A phenylalanine in a loop, with an isoleucine beside it, formed a greasy ledge on our target, a DUF2922 domain-containing protein from Companilactobacillus.

Here was the target: MKKLQLSFKTAAGKRRDLVLNYVKDDLDPLVVKNAMDKITASKIFEKDTVQLFAEVASAKYVQRTETEIFKTKLS

And here was the starting nanobody, numbered sequentially rather than by antibody convention: QVQLVESGGGLVQPGGSLRLSCAASGFTFSEVPMNWVRQPPGKGLEWVSAIGRNPDYTYYADSVEGRFTIIRDNDKKMVYLQMTSLKTEDTAVYYCARVIQDEDDPDTYYIAPEGQGTQVTVSS

Predicted starting complex, target first:
């Protein structure tokens, strides 16, 4: 399962992440950047009068993979 | 308890129109932005549209801009998605969603469906 992590800065300069679960895993980087630019321009997302997603910082897919080497019985 | 209940889906021909509804309860609806996301058959979620506390502030994915309109009615605690000029690629289960702050990481927000969704099928 992959998550799409969109990283922004708030209007106050703090980093904030917007995460979508279960997303397509082949999104074009330009499509993602354009969507993030539209999010920042929209000014929709605010908390306590601060825009949460005011400036684009980065985007990445996040996937956790575990490969079990061995498992023992817990004592 | 938060509930989001989607309705209004159906079978339509290409070029047709539908209006989706989302009934919300269990939170202060007028204080939060609302979103529509969709899941095409066998594919991952796609963000479709969003509307702010101020209903003049809207977002549309490029694939639906000019065809879909998001509307909110704070008195009825409803969000709507007016869809026109429907295409076969609009076929999906549609969900409304909130942006939720992660309980363990306050710097992270996520969008996830909370209801059962409503099926939209566009087929000739």
């Amino acid at each position: 399962m992959k998550k799409l992590q969109l990283s922004f800065k708030t209007a106050a300069g703090k980093r904030r992440d917007l995460v979508l679960n279960y997303v397509k895993d082949d999104l074009d980087p330009l499509v993602v950047k354009n969507a993030m630019d539209k999010i920042t321009a929209s000014k929709i997302f605010e908390k306590d009068t601060v825009q949460l997603f005011a400036e684009v910082a980065s985007a990445k897919y996040v996937q956790r993979t575990e490969t079990e080497i061995f498992k023992t019985k817990l004592s | 308890q938060v509930q989001l209940v989607e309705s209004g889906g159906g079978l339509v021909q290409p070029g047709g129109s539908l209006r989706l509804s989302c009934a919300a309860s269990g939170f202060t609806f007028s204080e939060v932005p609302m979103n529509w996301v969709r899941q095409p058959p066998g594919k991952g979620l796609e963000w479709v549209s969003a509307i702010g506390r101020n209903p003049d502030y809207t977002y549309y994915a490029d694939s639906v801009e000019g065809r879909f309109t998001i509307i909110r009615d704070n008195d009825k605690k409803m969000v709507y998605l007016q869809m026109t000029s429907l295409k076969t690629e609009d076929t999906a289960v549609y969900y409304c969603a909130r942006v939720i702050q992660d309980e363990d990481d306050p710097d992270t927000y996520y969008i996830a469906p909370e209801g059962q969704g409503t099926q939209v099928t566009v087929s000739s």

All structures and binding changes were computed, reflecting a model's judgement of each interface rather than any measurement.

That ledge, Ile44 and Phe45, supported the binder's Pro33. Binder residues 107, 109 and 111 paired their backbones with a target strand at Asp17 and Val19, while binder Asp62 and Glu65 formed salt bridges with Lys38 on a target helix.

The first mutant, P33I, ranked better and became the running best. Like proline, isoleucine rested on target Ile44 and Phe45, perhaps fitting them more snugly. Elsewhere, a backbone hydrogen bond to target Lys24 appeared and a bond to Lys47 disappeared.

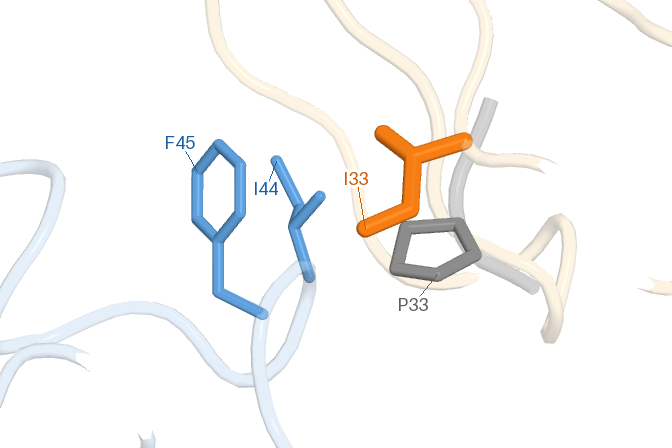
P33I beside target Ile44 and Phe45, with the old side chain gray, the new one orange and target residues blue. Throughout, dashed lines are the polar contacts of just the one model drawn; the text counts only contacts that most of the models share.

With Y57R, the modelled interaction got weaker. Arginine kept tyrosine's packing against target Lys43 and Ile44, adding a hydrogen bond to the Lys43 backbone and a salt bridge to Glu46. These attractive contacts left the decline unexplained.

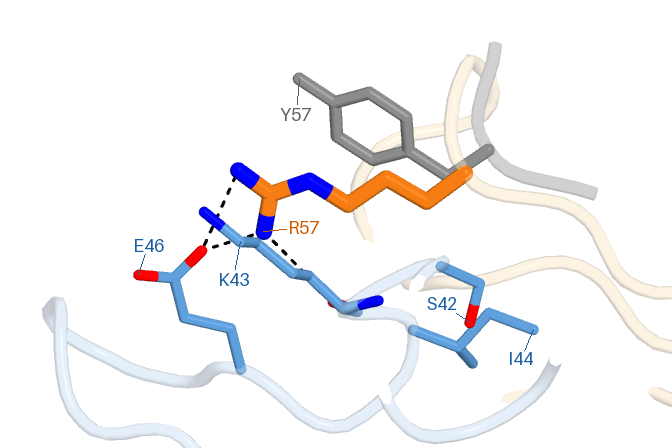
Y57R beside target Lys43, Ile44 and Glu46.

A50Y ranked far worse. Alanine had only grazed target Ile44, whereas tyrosine pressed against Ile44 and Phase45. Meanwhile binder Trp47 lost target Leu18 and Ile39, suggesting that the added ring crowded the interface.

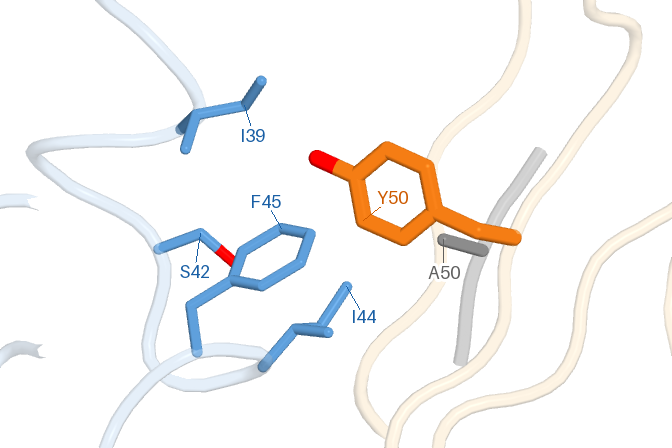
A50Y beside target Ile39, Ile44 and Phase45.

T58Y+T108R+Y110W was predicted to be neutral and was not kept. Binder position 58 stayed peripheral. The arginine gained a hydrogen bond to target Gln5 and a salt bridge to Asp17, and the tryptophan extended packing from target Val19 to Lys3 and Asn21. Repulsion between the new arginine and target Arg15 may have offset these gains.

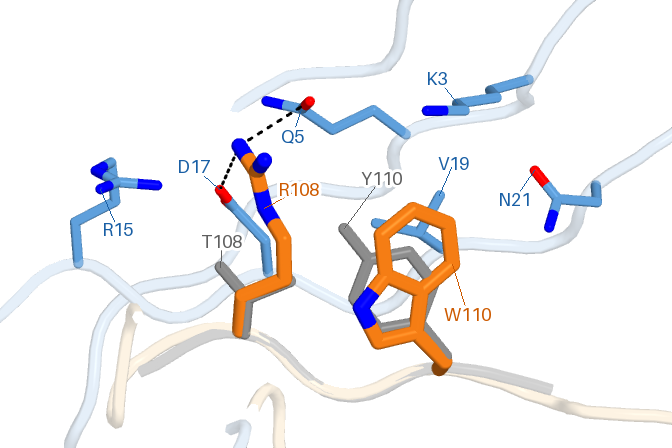
T108R+Y110W beside target Gln5, Arg15, Asp17 and Val19.

Y57L+T58Y ranked worse. Leucine held target Ile44 but gave up Lys43, while the new tyrosine merely brushed the surface. The shorter reach at 57 was a plausible cause, though neither mutation was tested alone.

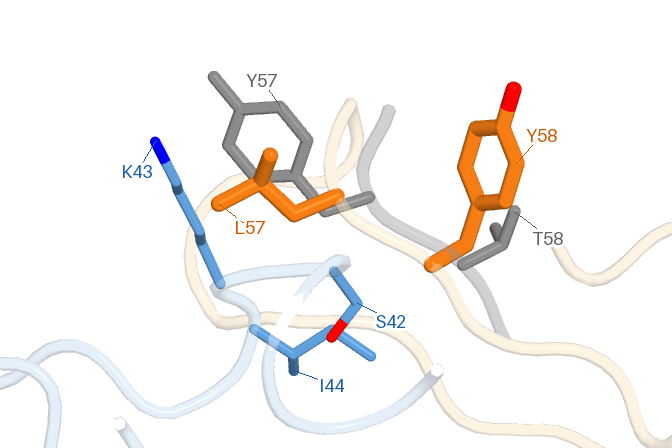
Y57L+T58Y beside target Ser42, Lys43 and Ile44.

Y109F+I111L weakened the modelled interaction. The strand pairing survived, but phenylalanine lost tyrosine's contact with target Leu52, and leucine lost isoleucine's packing against target Leu18 and Leu20. Even removing a hydroxyl and moving a branch could apparently loosen the fit.

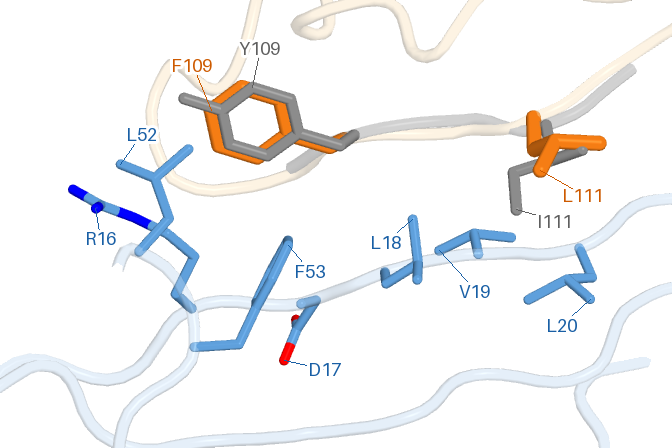
Y109F+I111L beside target Leu18, Leu20, Leu52 and Phe53.

Y59K was predicted to be deleterious. Tyrosine had lain against target Ala35 and Lys38; lysine retained only Lys38, and binder Trp47 lost some packing too. Placing a positive charge beside another probably contributed.

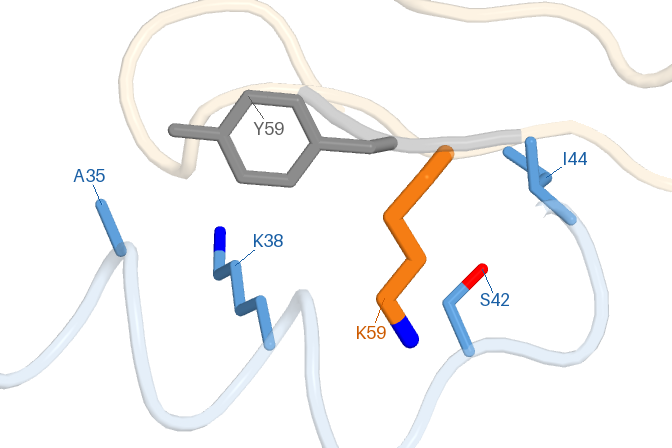
Y59K beside target Ala35 and Lys38.

Y57R+D107N+I111Y ranked better, and all three mutations were carried forward. Arginine again reached target Glu46 and the Lys43 backbone. Asparagine traded salt bridges with target Lys14 and Arg16 for a hydrogen bond to Arg16, and tyrosine laid a larger side chain on target Leu18 and Leu20. Since Y57R alone had ranked worse, its companions presumably outweighed or altered its effect.

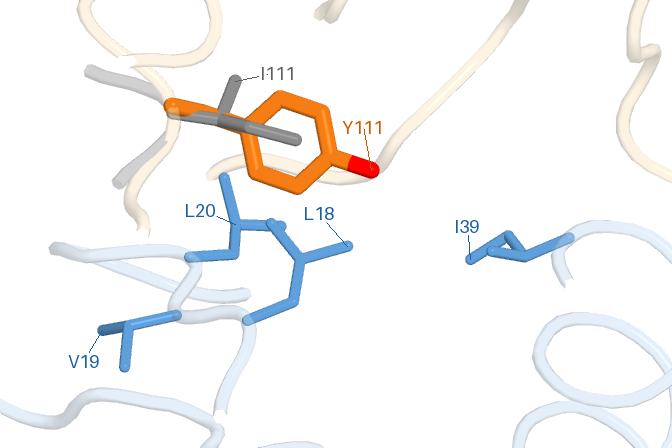
I111Y beside target Leu18, Val19, Leu20 and Ile39.

T58Q+V99Q+Y109K ranked far worse. The mutant could not be placed reliably on the target, so its contacts were unknown. Previously, binder Val99 had touched target Phe45, and binder Tyr109 had covered target Leu52 and Phe53. Polar or charged replacements may have suited those oily surfaces poorly.

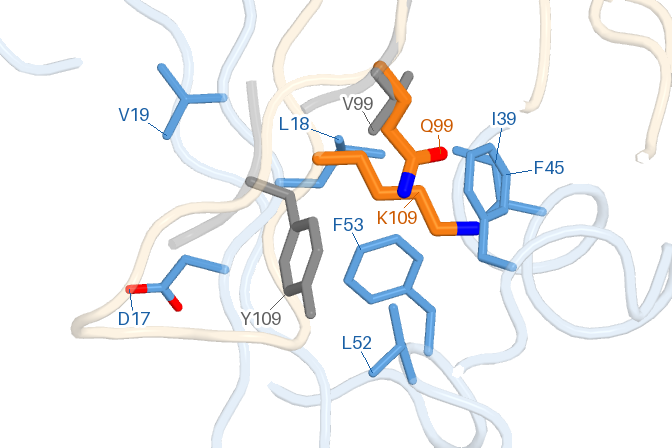
V99Q+Y109K, overlaid on the earlier design's pose, beside target Phe45, Leu52 and Phe53.

For R57Y+T58F+Y59D, the modelled interaction got weaker. Restoring tyrosine removed arginine's polar links to target Lys43 and Glu46, and phenylalanine hardly engaged. Aspartate gained a salt bridge to target Lys38 but lost Ile39, so complementing that charge was not enough in this combination.

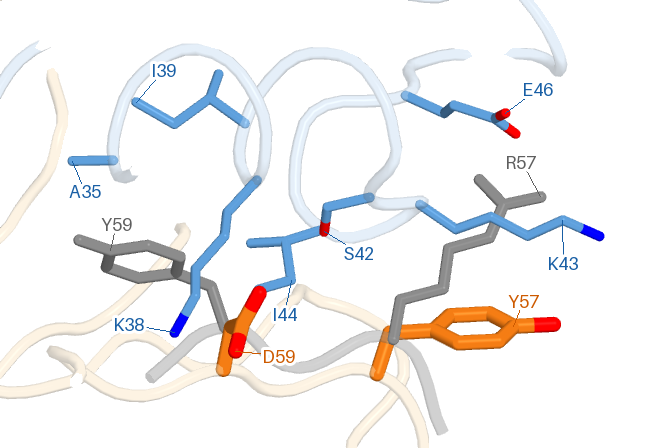
R57Y+Y59D beside target Lys38, Ile39, Lys43 and Glu46.

R57Y+Y109F+Y111L was predicted to be strongly deleterious. Arginine's polar links went again, phenylalanine let go of target Leu52, and leucine again failed to pack against target Leu18 and Leu20. The strand's hydrogen bonds persisted, reinforcing the idea that backbone pairing needed side-chain support.

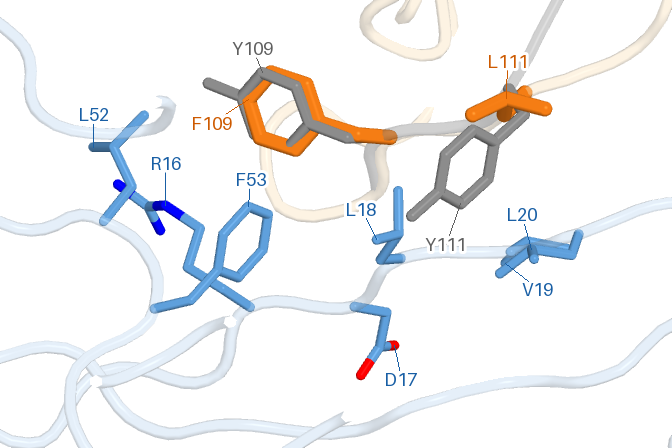
Y109F+Y111L beside target Leu18, Leu20, Leu52 and Phe53.

N107D left the ranking about the same, so asparagine stayed. Aspartate turned the hydrogen bond with target Arg16 into a salt bridge and preserved the backbone pairing with Asp17. Either seemed acceptable, which pointed to binder Tyr111 as the likely helper in Y57R+D107N+I111Y.

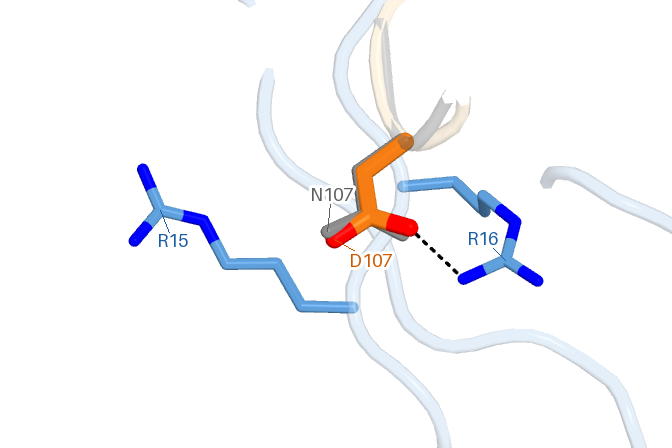
N107D beside target Arg15 and Arg16.

With Y59T+Y111I, the modelled interaction got stronger, giving a new running best. Where tyrosine had leaned on target Lys38 and Ile39, threonine hydrogen-bonded to the Lys38 backbone and nestled against Ser42 and Ile44. Its short side chain plausibly let its hydroxyl sit close to the helix. The restored isoleucine kept tyrosine's contacts with target Leu18, Val19 and Leu20.

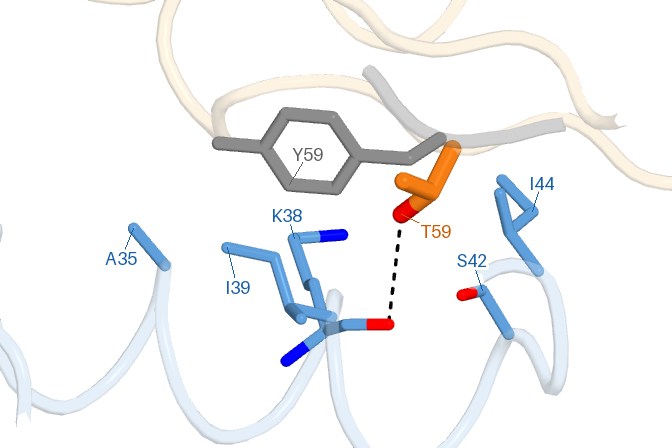
Y59T beside target Lys38, Ile39, Ser42 and Ile44.

R57T+I111M ranked far worse. Threonine touched target Ile44 but lost arginine's hold on target Lys43. Methionine kept the same partners as isoleucine, although its flexibility may have carried a cost. Packing against target Lys24 and Ile39 also slipped, and the blame could not be divided.

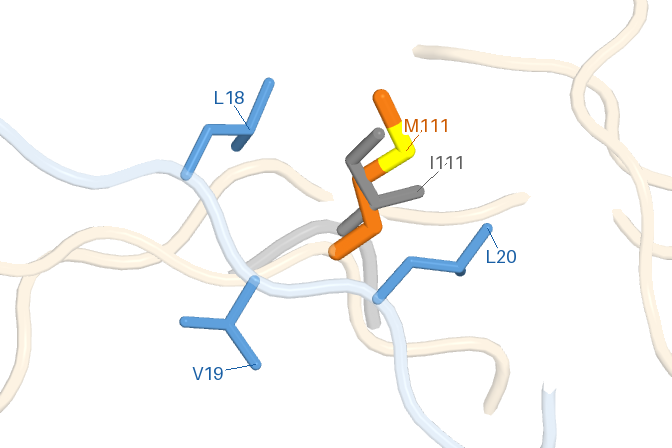
I111M beside target Leu18, Val19 and Leu20.

I33A+R57N+T59Y made the modelled interaction much weaker. Alanine still met target Ile44 and Phase45, with less surface to offer. Asparagine bonded to the backbone of target Ser42 instead of Lys43, and tyrosine gave up threonine's bond to target Lys38. Any of these could have mattered.

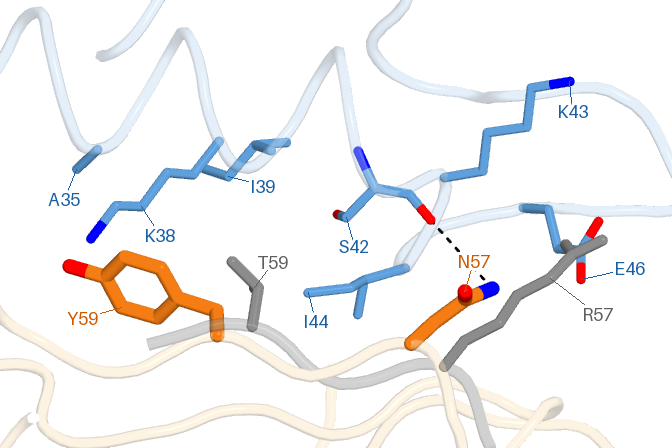
R57N+T59Y beside target Lys38, Ser42, Lys43 and Ile44.

P106T+T108R came out neutral in the prediction and was set aside. Threonine skimmed target Arg16, where proline had made no lasting contact, and arginine settled against target Val19. Both positions appeared to lie at a tolerant edge of the interface.

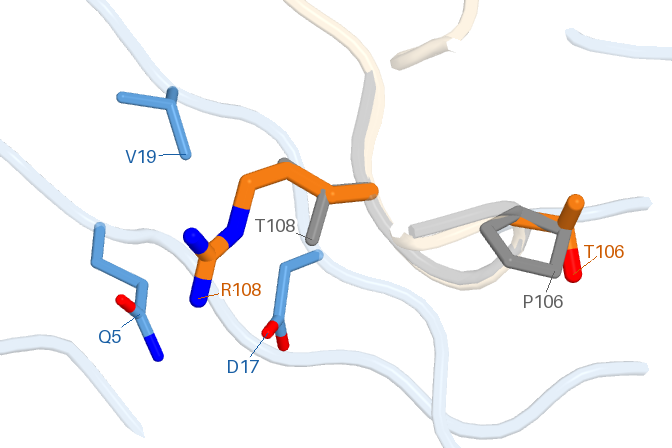
P106T+T108R beside target Gln5, Asp17 and Val19.

T59Y on its own ranked far worse. The ring spread over target Ala35, Lys38 and Ile39, but sacrificed the hydrogen bond to the Lys38 backbone and the packing against Ser42 and Ile44. Binder Leu45 also lost its packing against target Leu20. This mutant isolated the value of threonine, and suggested that bulk here shifted the surrounding interface.

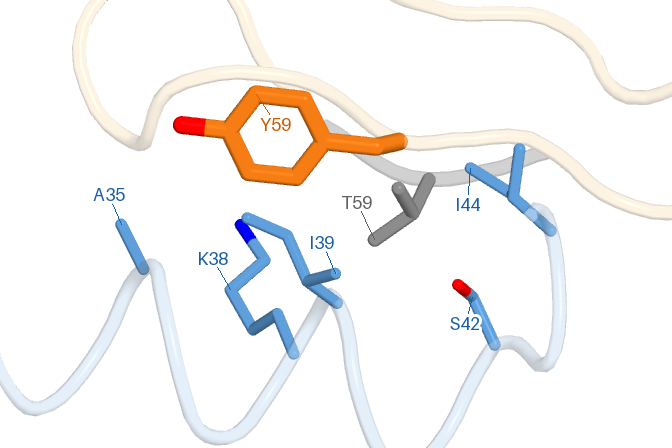
T59Y beside target Ala35, Lys38, Ile39, Ser42 and Ile44.

The overall best therefore carried P33I+Y57R+Y59T+D107N. It ranked far better than the start, with a confidently predicted interface.

Its sequence was: QVQLVESGGGLVQPGGSLRLSCAASGFTFSEVIMNWVRQPPGKGLEWVSAIGRNPDRTTYADSVEGRFTIIRDNDKKMVYLQMTSLKTEDTAVYYCARVIQDEDDPNTYYIAPEGQGTQVTVSS

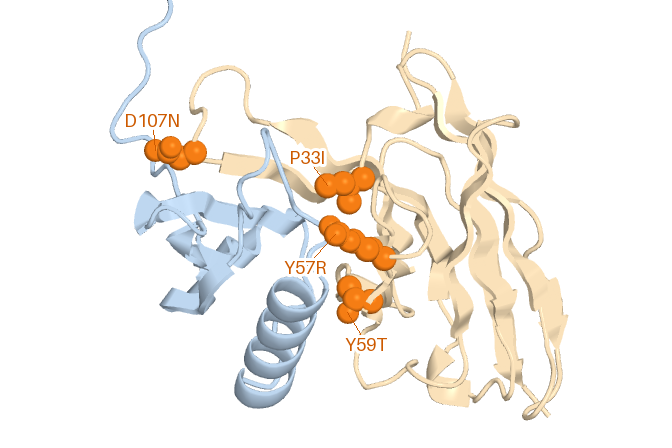
The final complex, with the target pale blue, the binder pale orange and side chains that differ from the start as orange spheres.

So what did this target want from a binder? Along its strand, the predictions favored backbone pairing supported by hydrophobic packing: binder Tyr109 over target Leu52 and Phe53, and isoleucine or tyrosine at 111 over target Leu18 and Leu20. At binder position 107, asparagine and aspartate served about equally.

Around the helix and loop, they favored isoleucine at 33 against target Ile44 and Phe45, and a small threonine at 59 bonding to the backbone of target Lys38. Arginine at 57, reaching the backbone of target Lys43, belonged to the best combination, although it ranked worse when introduced alone.

The predictions disfavored tyrosine's bulk at binder position 50, lysine or a return to tyrosine at 59, and combinations that stripped packing from 99, 109 or 111. Mutations at 58, 106, 108 and 110 showed no predicted benefit in the combinations tried, even when they added contacts.